Editing a minibinder against Bursaphelenchus glutathione transferase

Target, glutathione transferase from Bursaphelenchus: MVHYKLTYGDARGLGEPARLIFHYAKVDFEDDRLTDFFTAMEKIRDQLPFGQAPVLTVDGTAMIAQSQAIYRFLSRRFGLAGKDDIEQAQVDSYGDFLQDLMTNVRPYMLVVSGHGQGDKEKLAQDAKTYVETKWEKYFNRIVDASGTGFLAKSGLTWPDFIVSNFYETAKNIGLDAVTNIKHFKTIHDNVKALPQLKEYFAQRKSSQF

Starting binder: MPIEDPAALLLMFFGNMDDAVEEIVGLFSEEEVLEMIDVMVELSKPSSPGDRELFARKAREGLARKRRR

Computed backbone of the complex, before any changes:
């Protein structure tokens, strides 16, 4: 029996796609939620591979850091990485493409988090322009072509959980540039309907992020 | 929609406070960063989360460092 410990904060954030993978696969894990996350990290970061969380500890000794490396590792073990080597490479690229989105909308999300007087309207427009002119048509085309209502032709894979998790956050904060992406809603609805996750979603702690 | 815990939003993007502060101080004016600090301090109560105080301290230090350059 492999022991898994996920160390992260008490929020969905970057930990939630890993939690969704564990719960979908019905694999037990220790959900190590640090209270006052950044303060706790000050005490332990010198012991972590890159001084950051999330970190996955396997059998008490092996550490895997970087959120998407964790998702890929679990997904290879639990059958959520793609059906063959070509599809697995494509699935990896979907995760990287989602990271491009998050990088480009991050300045807007930061300014609204502080109630700051920054150029909120400009940053919202920058995010909207990026999504509409550089990002969403490729994303929507991939989901259309898959025929499964998920990113991959084989069905559910780990980047679908990133989409669903970020869709929830985008709705909670009114980030319309993201919630208006057609197949973000498609994938979110399909993830929420997964029978394997029904019990988890019914019991999951509420989280704005 | 009101943000009830702005420090918790940082979890979406940053795995430690130093990286969060470096990006915020680099992206925003001193006035904007000071306003963010004020919000974090106002949301701190007698039992307030340490993350809000940590942000305020490190952000002020980052601004002071930027002024000296």

Every structure and outcome here is a computed prediction about the interface, and none is a laboratory measurement.

1. Problem: With the starting binder as the template, what is the effect of tryptophan in place of Phe13 and histidine in place of Ile24? Solution: The mutant ranks far worse. In the template, Phe13 rests against target Arg106 and Met109, and Ile24 against target Leu110. The mutant cannot be placed reliably, so excess bulk and added polarity remain only possible causes.

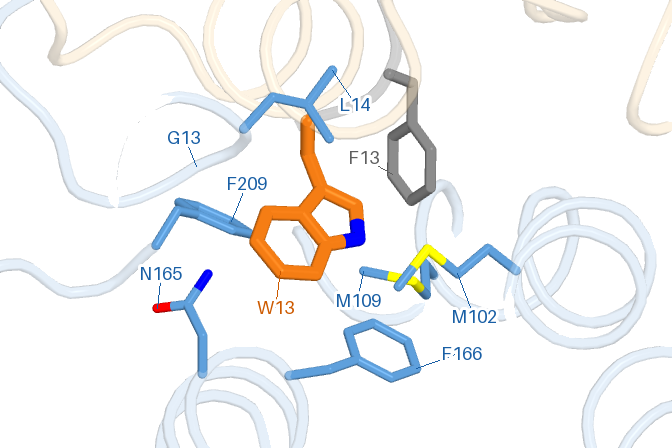
Tryptophan in place of Phe13 near target Met109 and Phe166, with the old side chain gray, the new one orange and target residues blue. These views use one predicted model apiece and draw its polar contacts as dashes; some don't hold up in repeat predictions, and the text doesn't count them.

2. Problem: How does the binder fare with tyrosine in place of Asn16? Solution: It is a far poorer predicted binder, with no dependable pose. The loop asparagine touches target Arg45 and hydrogen-bonds to the backbone of target Gly51. A large ring probably fits badly where this short amide sits.

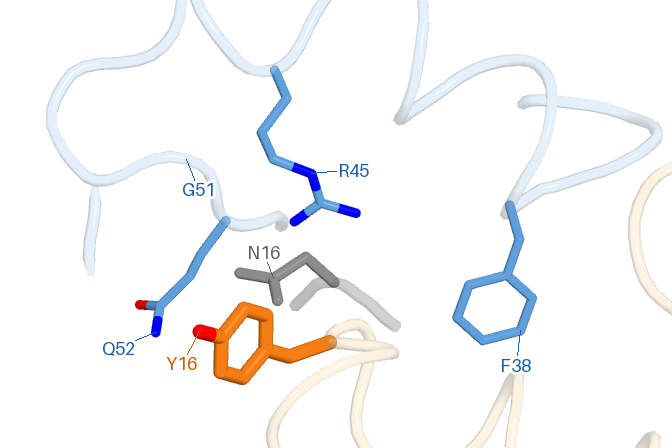
Tyrosine in place of Asn16, with target Arg45, Gly51 and Gln52.

3. Problem: What follows from isoleucine in place of Leu11 and leucine in place of Met17? Solution: The modelled interface deteriorates. In helix 1, residue 11 keeps its backbone hydrogen bond to target Tyr8 and its packing against target Tyr8, Phe37 and Phe38, adding target Gly9 and Ala11. In helix 2, residue 17 still meets target Phe38. These contacts do not explain the decline.

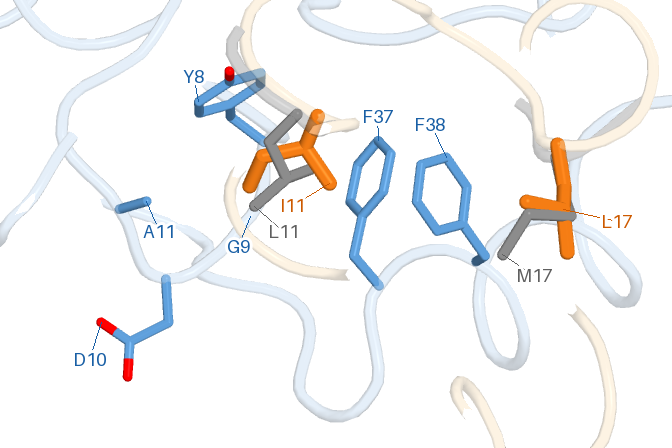
Isoleucine in place of Leu11 and leucine in place of Met17, with target Tyr8, Phe37 and Phe38.

4. Problem: What about glutamate in place of Ile3 and methionine in place of Leu11? Solution: The predicted effect is negative. Ile3, in the opening loop, lies against target Ile173 and Phe209, whereas glutamate only grazes target Gln208. Methionine keeps the backbone bond to target Tyr8 but stops packing against it. Either edit could be costing hydrophobic contact.

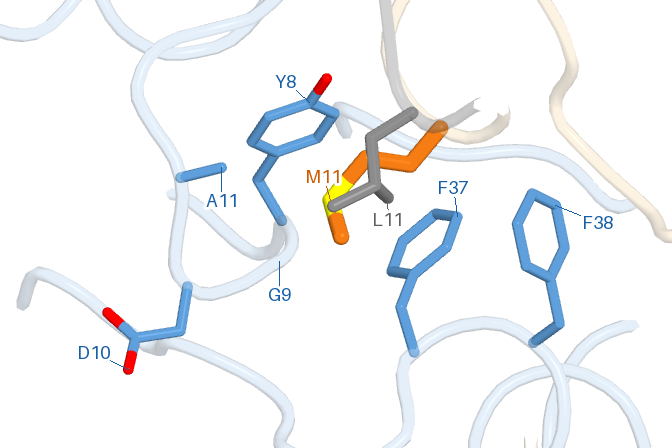
Methionine in place of Leu11, with target Tyr8, Phe37 and Phe38.

5. Problem: How does a mutant with alanine in place of Leu9 and proline in place of Leu11 rank? Solution: It ranks worse. Leu9 reaches target Met109, Ser113 and Phe209, of which alanine retains only Phe209. Proline preserves the contacts of Leu11 but may strain helix 1. The edits' effects cannot be separated.

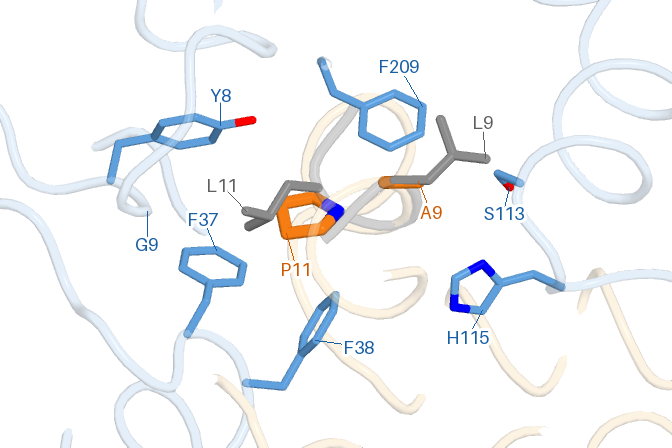
Proline in place of Leu11 and alanine in place of Leu9, with target Tyr8, Phe38 and Phe209.

6. Problem: What happens with valine in place of Leu9 and leucine in place of Phe13? Solution: The predicted effect is strongly negative, and no trustworthy pose emerges. Both original helix 1 side chains touch target Met109. Their replacements are still hydrophobic but smaller, suggesting that size and shape matter on this surface.

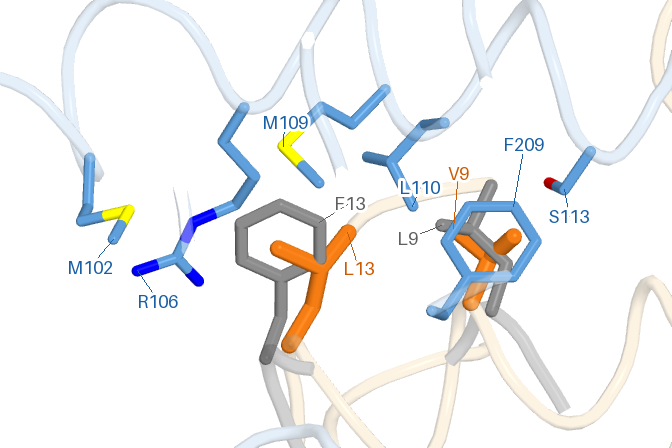
Leucine in place of Phe13 and valine in place of Leu9, with target Arg106, Met109 and Phe209.

7. Problem: What results from phenylalanine in place of Glu4 together with tyrosine in place of Asn16? Solution: The mutant ranks far worse, and its placement is uncertain. Loop residue Glu4 only brushes target Gln208, while Asn16 bonds to the backbone of target Gly51. The tyrosine alone is enough for such a decline in mutant 2, so little can be inferred about the phenylalanine.

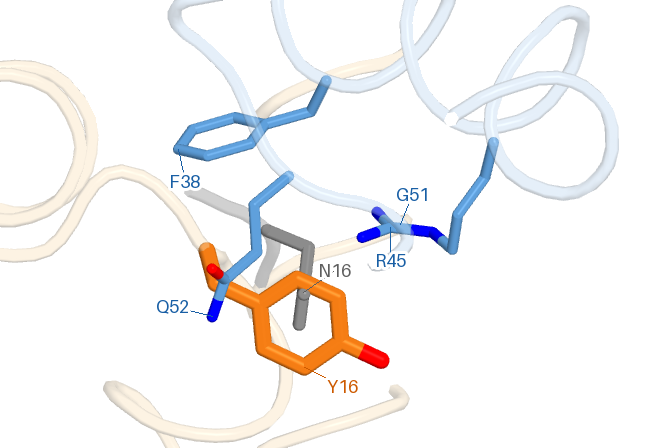
Tyrosine in place of Asn16, with target Phe38, Arg45 and Gly51.

8. Problem: What does valine in place of Gly15 do? Solution: It gives a far poorer predicted binder without a reliable pose. This loop glycine lightly touches target Phe37, Phe38, Met41 and the stretch from Gly51 to Ala53. A side chain may crowd that space or disfavor the backbone turn that glycine allows.

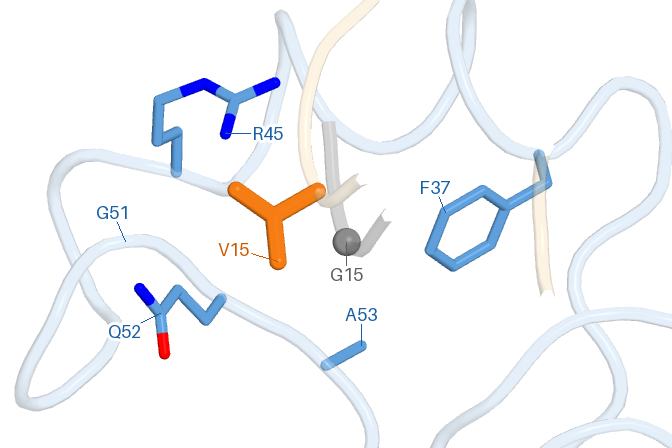
Valine in place of Gly15, with target Phe37, Gln52 and Ala53.

9. Problem: How do valine in place of Met17 and tyrosine in place of Met36 affect the ranking? Solution: It is essentially unchanged, and the starting template stays. Valine maintains contact with target Phe38. In helix 3, tyrosine keeps target Gly114 and trades target Val111 for packing and a hydrogen bond with target Ser113, perhaps an even exchange.

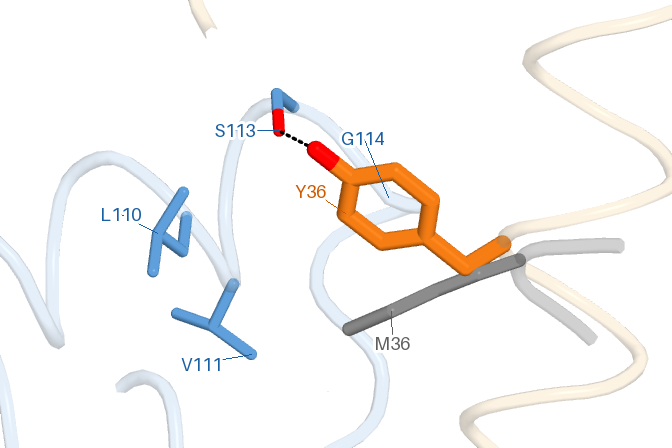
Tyrosine in place of Met36, with target Val111, Ser113 and Gly114.

10. Problem: What is the effect of phenylalanine in place of Leu9? Solution: The mutant is a better predicted binder and becomes the template. The ring meets target Met109, Ser113 and Phe209 just as leucine does, but plausibly fills this largely nonpolar space more completely. Nearby, binder Leu11 gains target Ala11 and Phe209, while binder Ile3 shifts from target Phe209 to Ser113 and binder Met12 leaves target Met109.

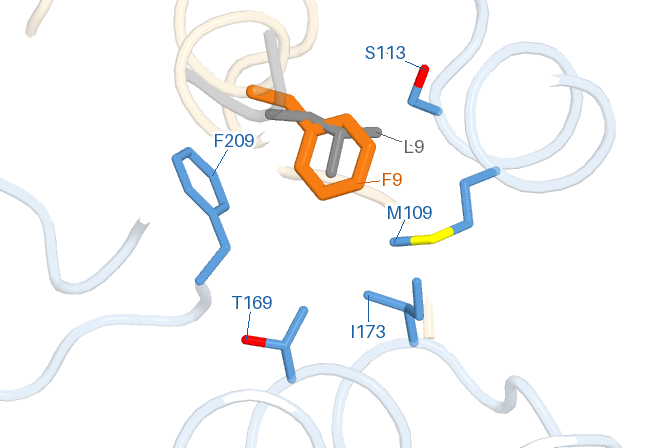
Phenylalanine in place of Leu9, with target Met109, Ser113 and Phe209.

11. Problem: What comes of glutamate in place of Ile3 and serine in place of Ala7? Solution: The modelled interface deteriorates sharply. Ile3 now nestles against target Val112, Ser113 and Ile173, but glutamate finds no lasting partner, and the loop's backbone bonds to target Gln208 disappear. Residue 7 skims target Phe38 either way, making the glutamate the likelier cause.

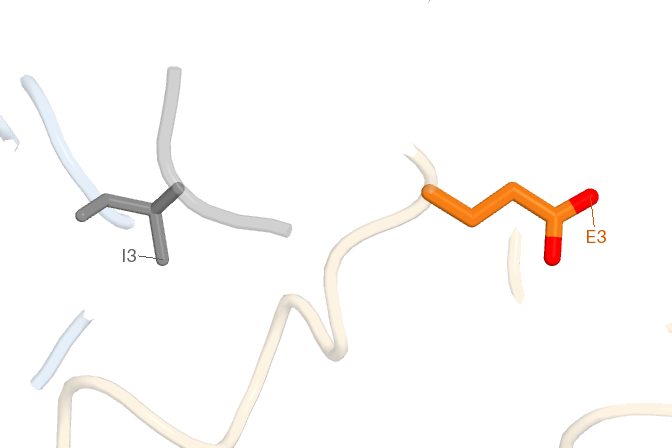
Glutamate in place of Ile3, with the old binder laid onto the new pose and no target residue close enough to draw.

12. Problem: How does the binder respond to alanine in place of Glu32 and phenylalanine in place of Met40, both in helix 3? Solution: It ranks better, and both edits enter the template. Glu32 leans on target Gln117, whereas alanine just grazes target Asp119. Met40 has no persistent contact, and phenylalanine only skims target Ser113 and Gly114. Such faint contacts leave the gain unexplained.

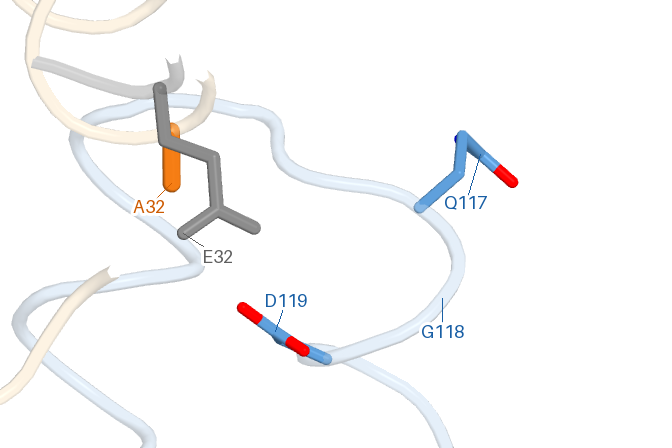
Alanine in place of Glu32, with target Gln117, Gly118 and Asp119.

13. Problem: What follows from glutamate in place of Pro2 and serine in place of Ala7? Solution: The result is a poorer predicted binder. Residue 2 keeps its backbone bond to target Gln208, and residue 7 remains marginal. However, binder Pro6, Ala8 and Leu11 lose target Ser113, Phe209 and Ala11, respectively. Serine favors helices less than alanine does and might unsettle helix 1.

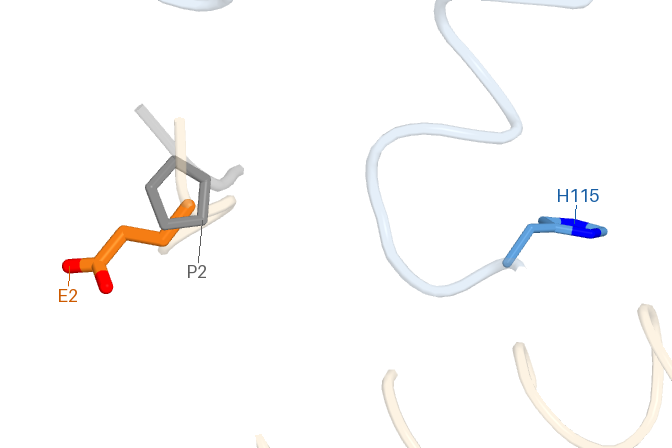
Glutamate in place of Pro2, with target His115.

14. Problem: What about glutamate in place of Pro2 with histidine in place of Ser47? Solution: The modelled interface improves, and the template takes both edits. Glu2 keeps the backbone bond to target Gln208 and adds packing against target His115. Loop residue 47 has no stable target contact before or after. Elsewhere, binder Met12 regains target Met109, although binder Lys58 loses its salt bridge to target Glu42. Since Glu2 also appears in mutant 13, its partner edit seems to matter.

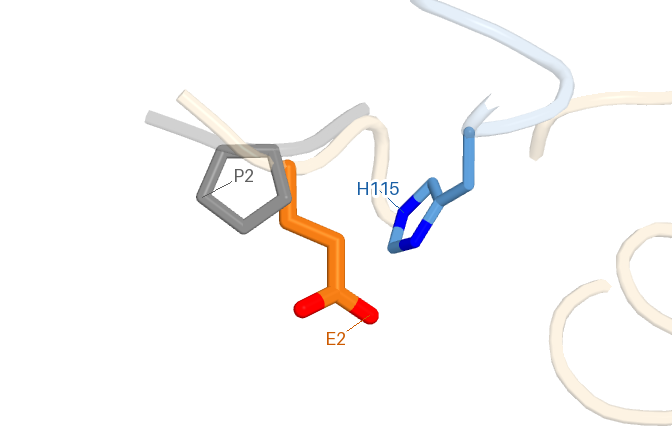
Glutamate in place of Pro2, shown beside target His115.

15. Problem: How do aspartate in place of Leu11 and tyrosine in place of Phe13 fare? Solution: This mutant ranks far worse. Aspartate keeps target Phe37 and Phe38 but loses target Ala11, Phe209 and Tyr8, including the backbone bond. Tyrosine leaves target Arg106, reaches target Leu14 and Met102 among others, and hydrogen-bonds to target Thr169. Burying a charge among aromatic rings is probably costly, though the tyrosine may contribute.

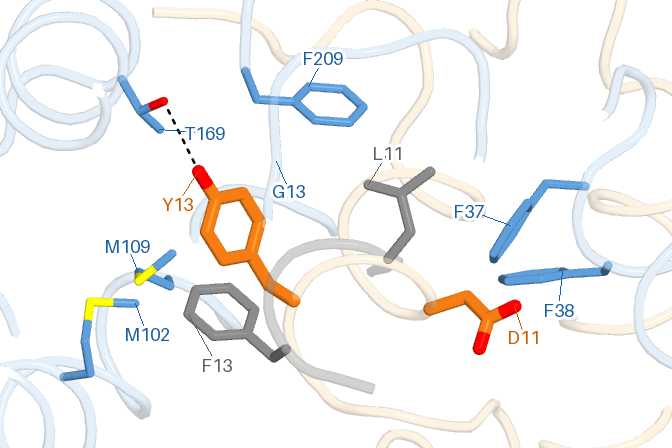
Aspartate in place of Leu11 and tyrosine in place of Phe13, with target Phe37, Phe38 and Thr169.

16. Problem: What does phenylalanine in place of Gly15 do? Solution: Its predicted effect is strongly negative. Where glycine makes only light contact, phenylalanine presses against target Leu14, Gln52 and Ala53 and forms a backbone bond to target Arg45. Yet binder Glu2, Ile3 and Pro6 lose target His115, Ile173 and Ser113, respectively. Accommodating a side chain here seems to disturb the fit elsewhere.

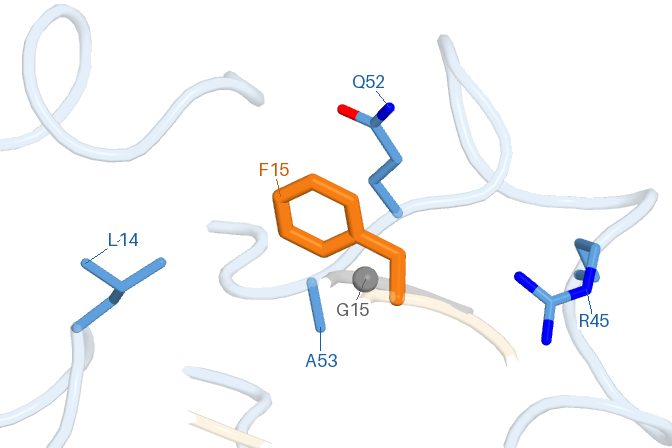
Phenylalanine in place of Gly15, with target Leu14, Arg45, Gln52 and Ala53.

17. Problem: What happens with leucine in place of Asp51? Solution: The modelled interface deteriorates greatly. From helix 4, Asp51 hydrogen-bonds to the backbone of target Phe37, Phe38 and Thr39 and to the Thr39 side chain, while leucine merely rests against Phe38. The carboxylate probably caps the start of this target helix, a benefit that appears to outweigh the like charge of nearby target Asp36.

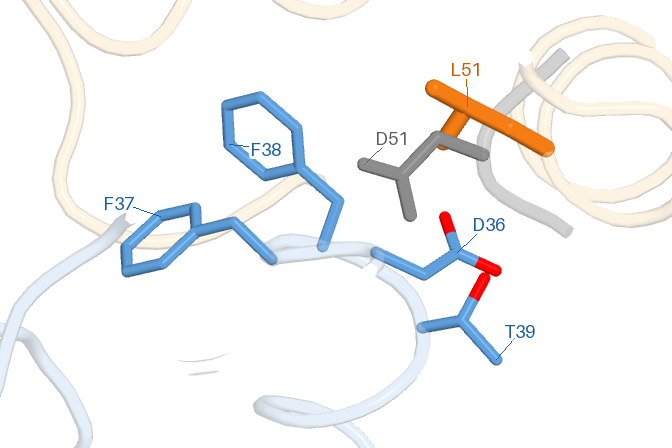
Leucine in place of Asp51, with target Asp36, Phe37, Phe38 and Thr39.

18. Problem: What is the effect of alanine in place of Ile3? Solution: The mutant is a far poorer predicted binder. Packing against target Val112, Ser113 and Ile173 gives way to a backbone bond with target His115. This edit is isolated and adds no charge, so lost hydrophobic bulk is the likely cause, consistent with both glutamate mutants at this position.

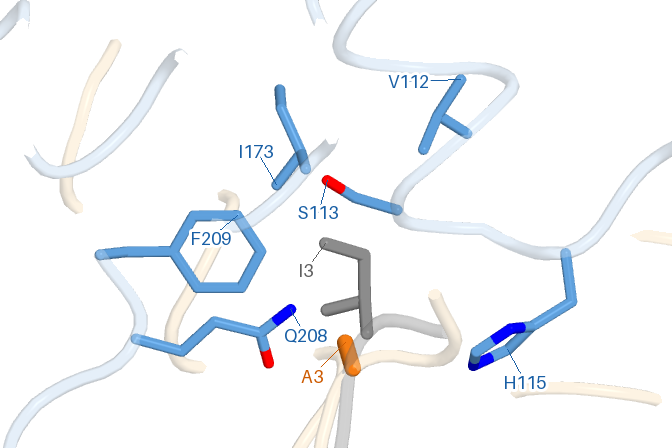
Alanine in place of Ile3, with target Val112, Ser113, His115 and Ile173.

The best design overall is mutant 14, which ranks far better than the start and has a confidently predicted interface. It carries glutamate in place of Pro2, phenylalanine in place of Leu9, alanine in place of Glu32, phenylalanine in place of Met40 and histidine in place of Ser47.

Final binder: MEIEDPAAFLLMFFGNMDDAVEEIVGLFSEEAVLEMIDVFVELSKPHSPGDRELFARKAREGLARKRRR

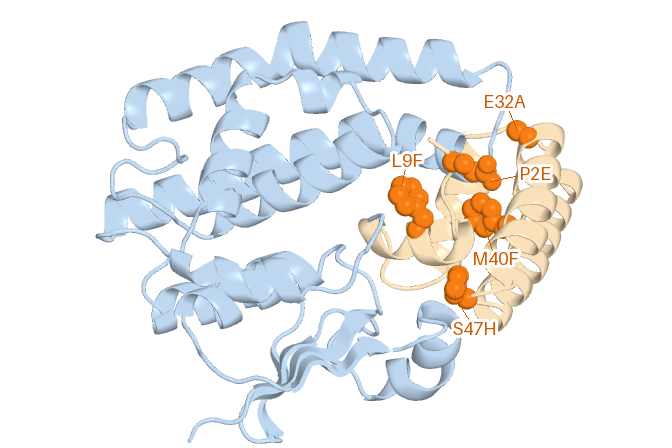
The whole final complex, with the target pale blue, the binder pale orange and side chains that differ from the start as orange spheres.

For this target, the predictions favor a broad hydrophobic interface supported by well-placed polar groups. The clearest preferences, each backed by a single-edit mutant, are a sizeable nonpolar side chain at binder position 3, phenylalanine at 9 against target Met109 and Phe209, glycine at 15, a compact asparagine at 16, and aspartate at 51 to bond with the target backbone from Phe37 to Thr39.

Paired edits give less certain support for keeping binder Leu11 among target Tyr8, Phe37 and Phe38, and binder Phe13 against target Arg106 and Met109. The binder's Ala32 with Phe40, and Glu2 with His47, are likewise favored only as pairs. The predictions argue against shrinking or charging position 3, adding bulk at 15 or 16, burying a charge at 11, or trading the hydrogen bonds at 51 for hydrophobic contact.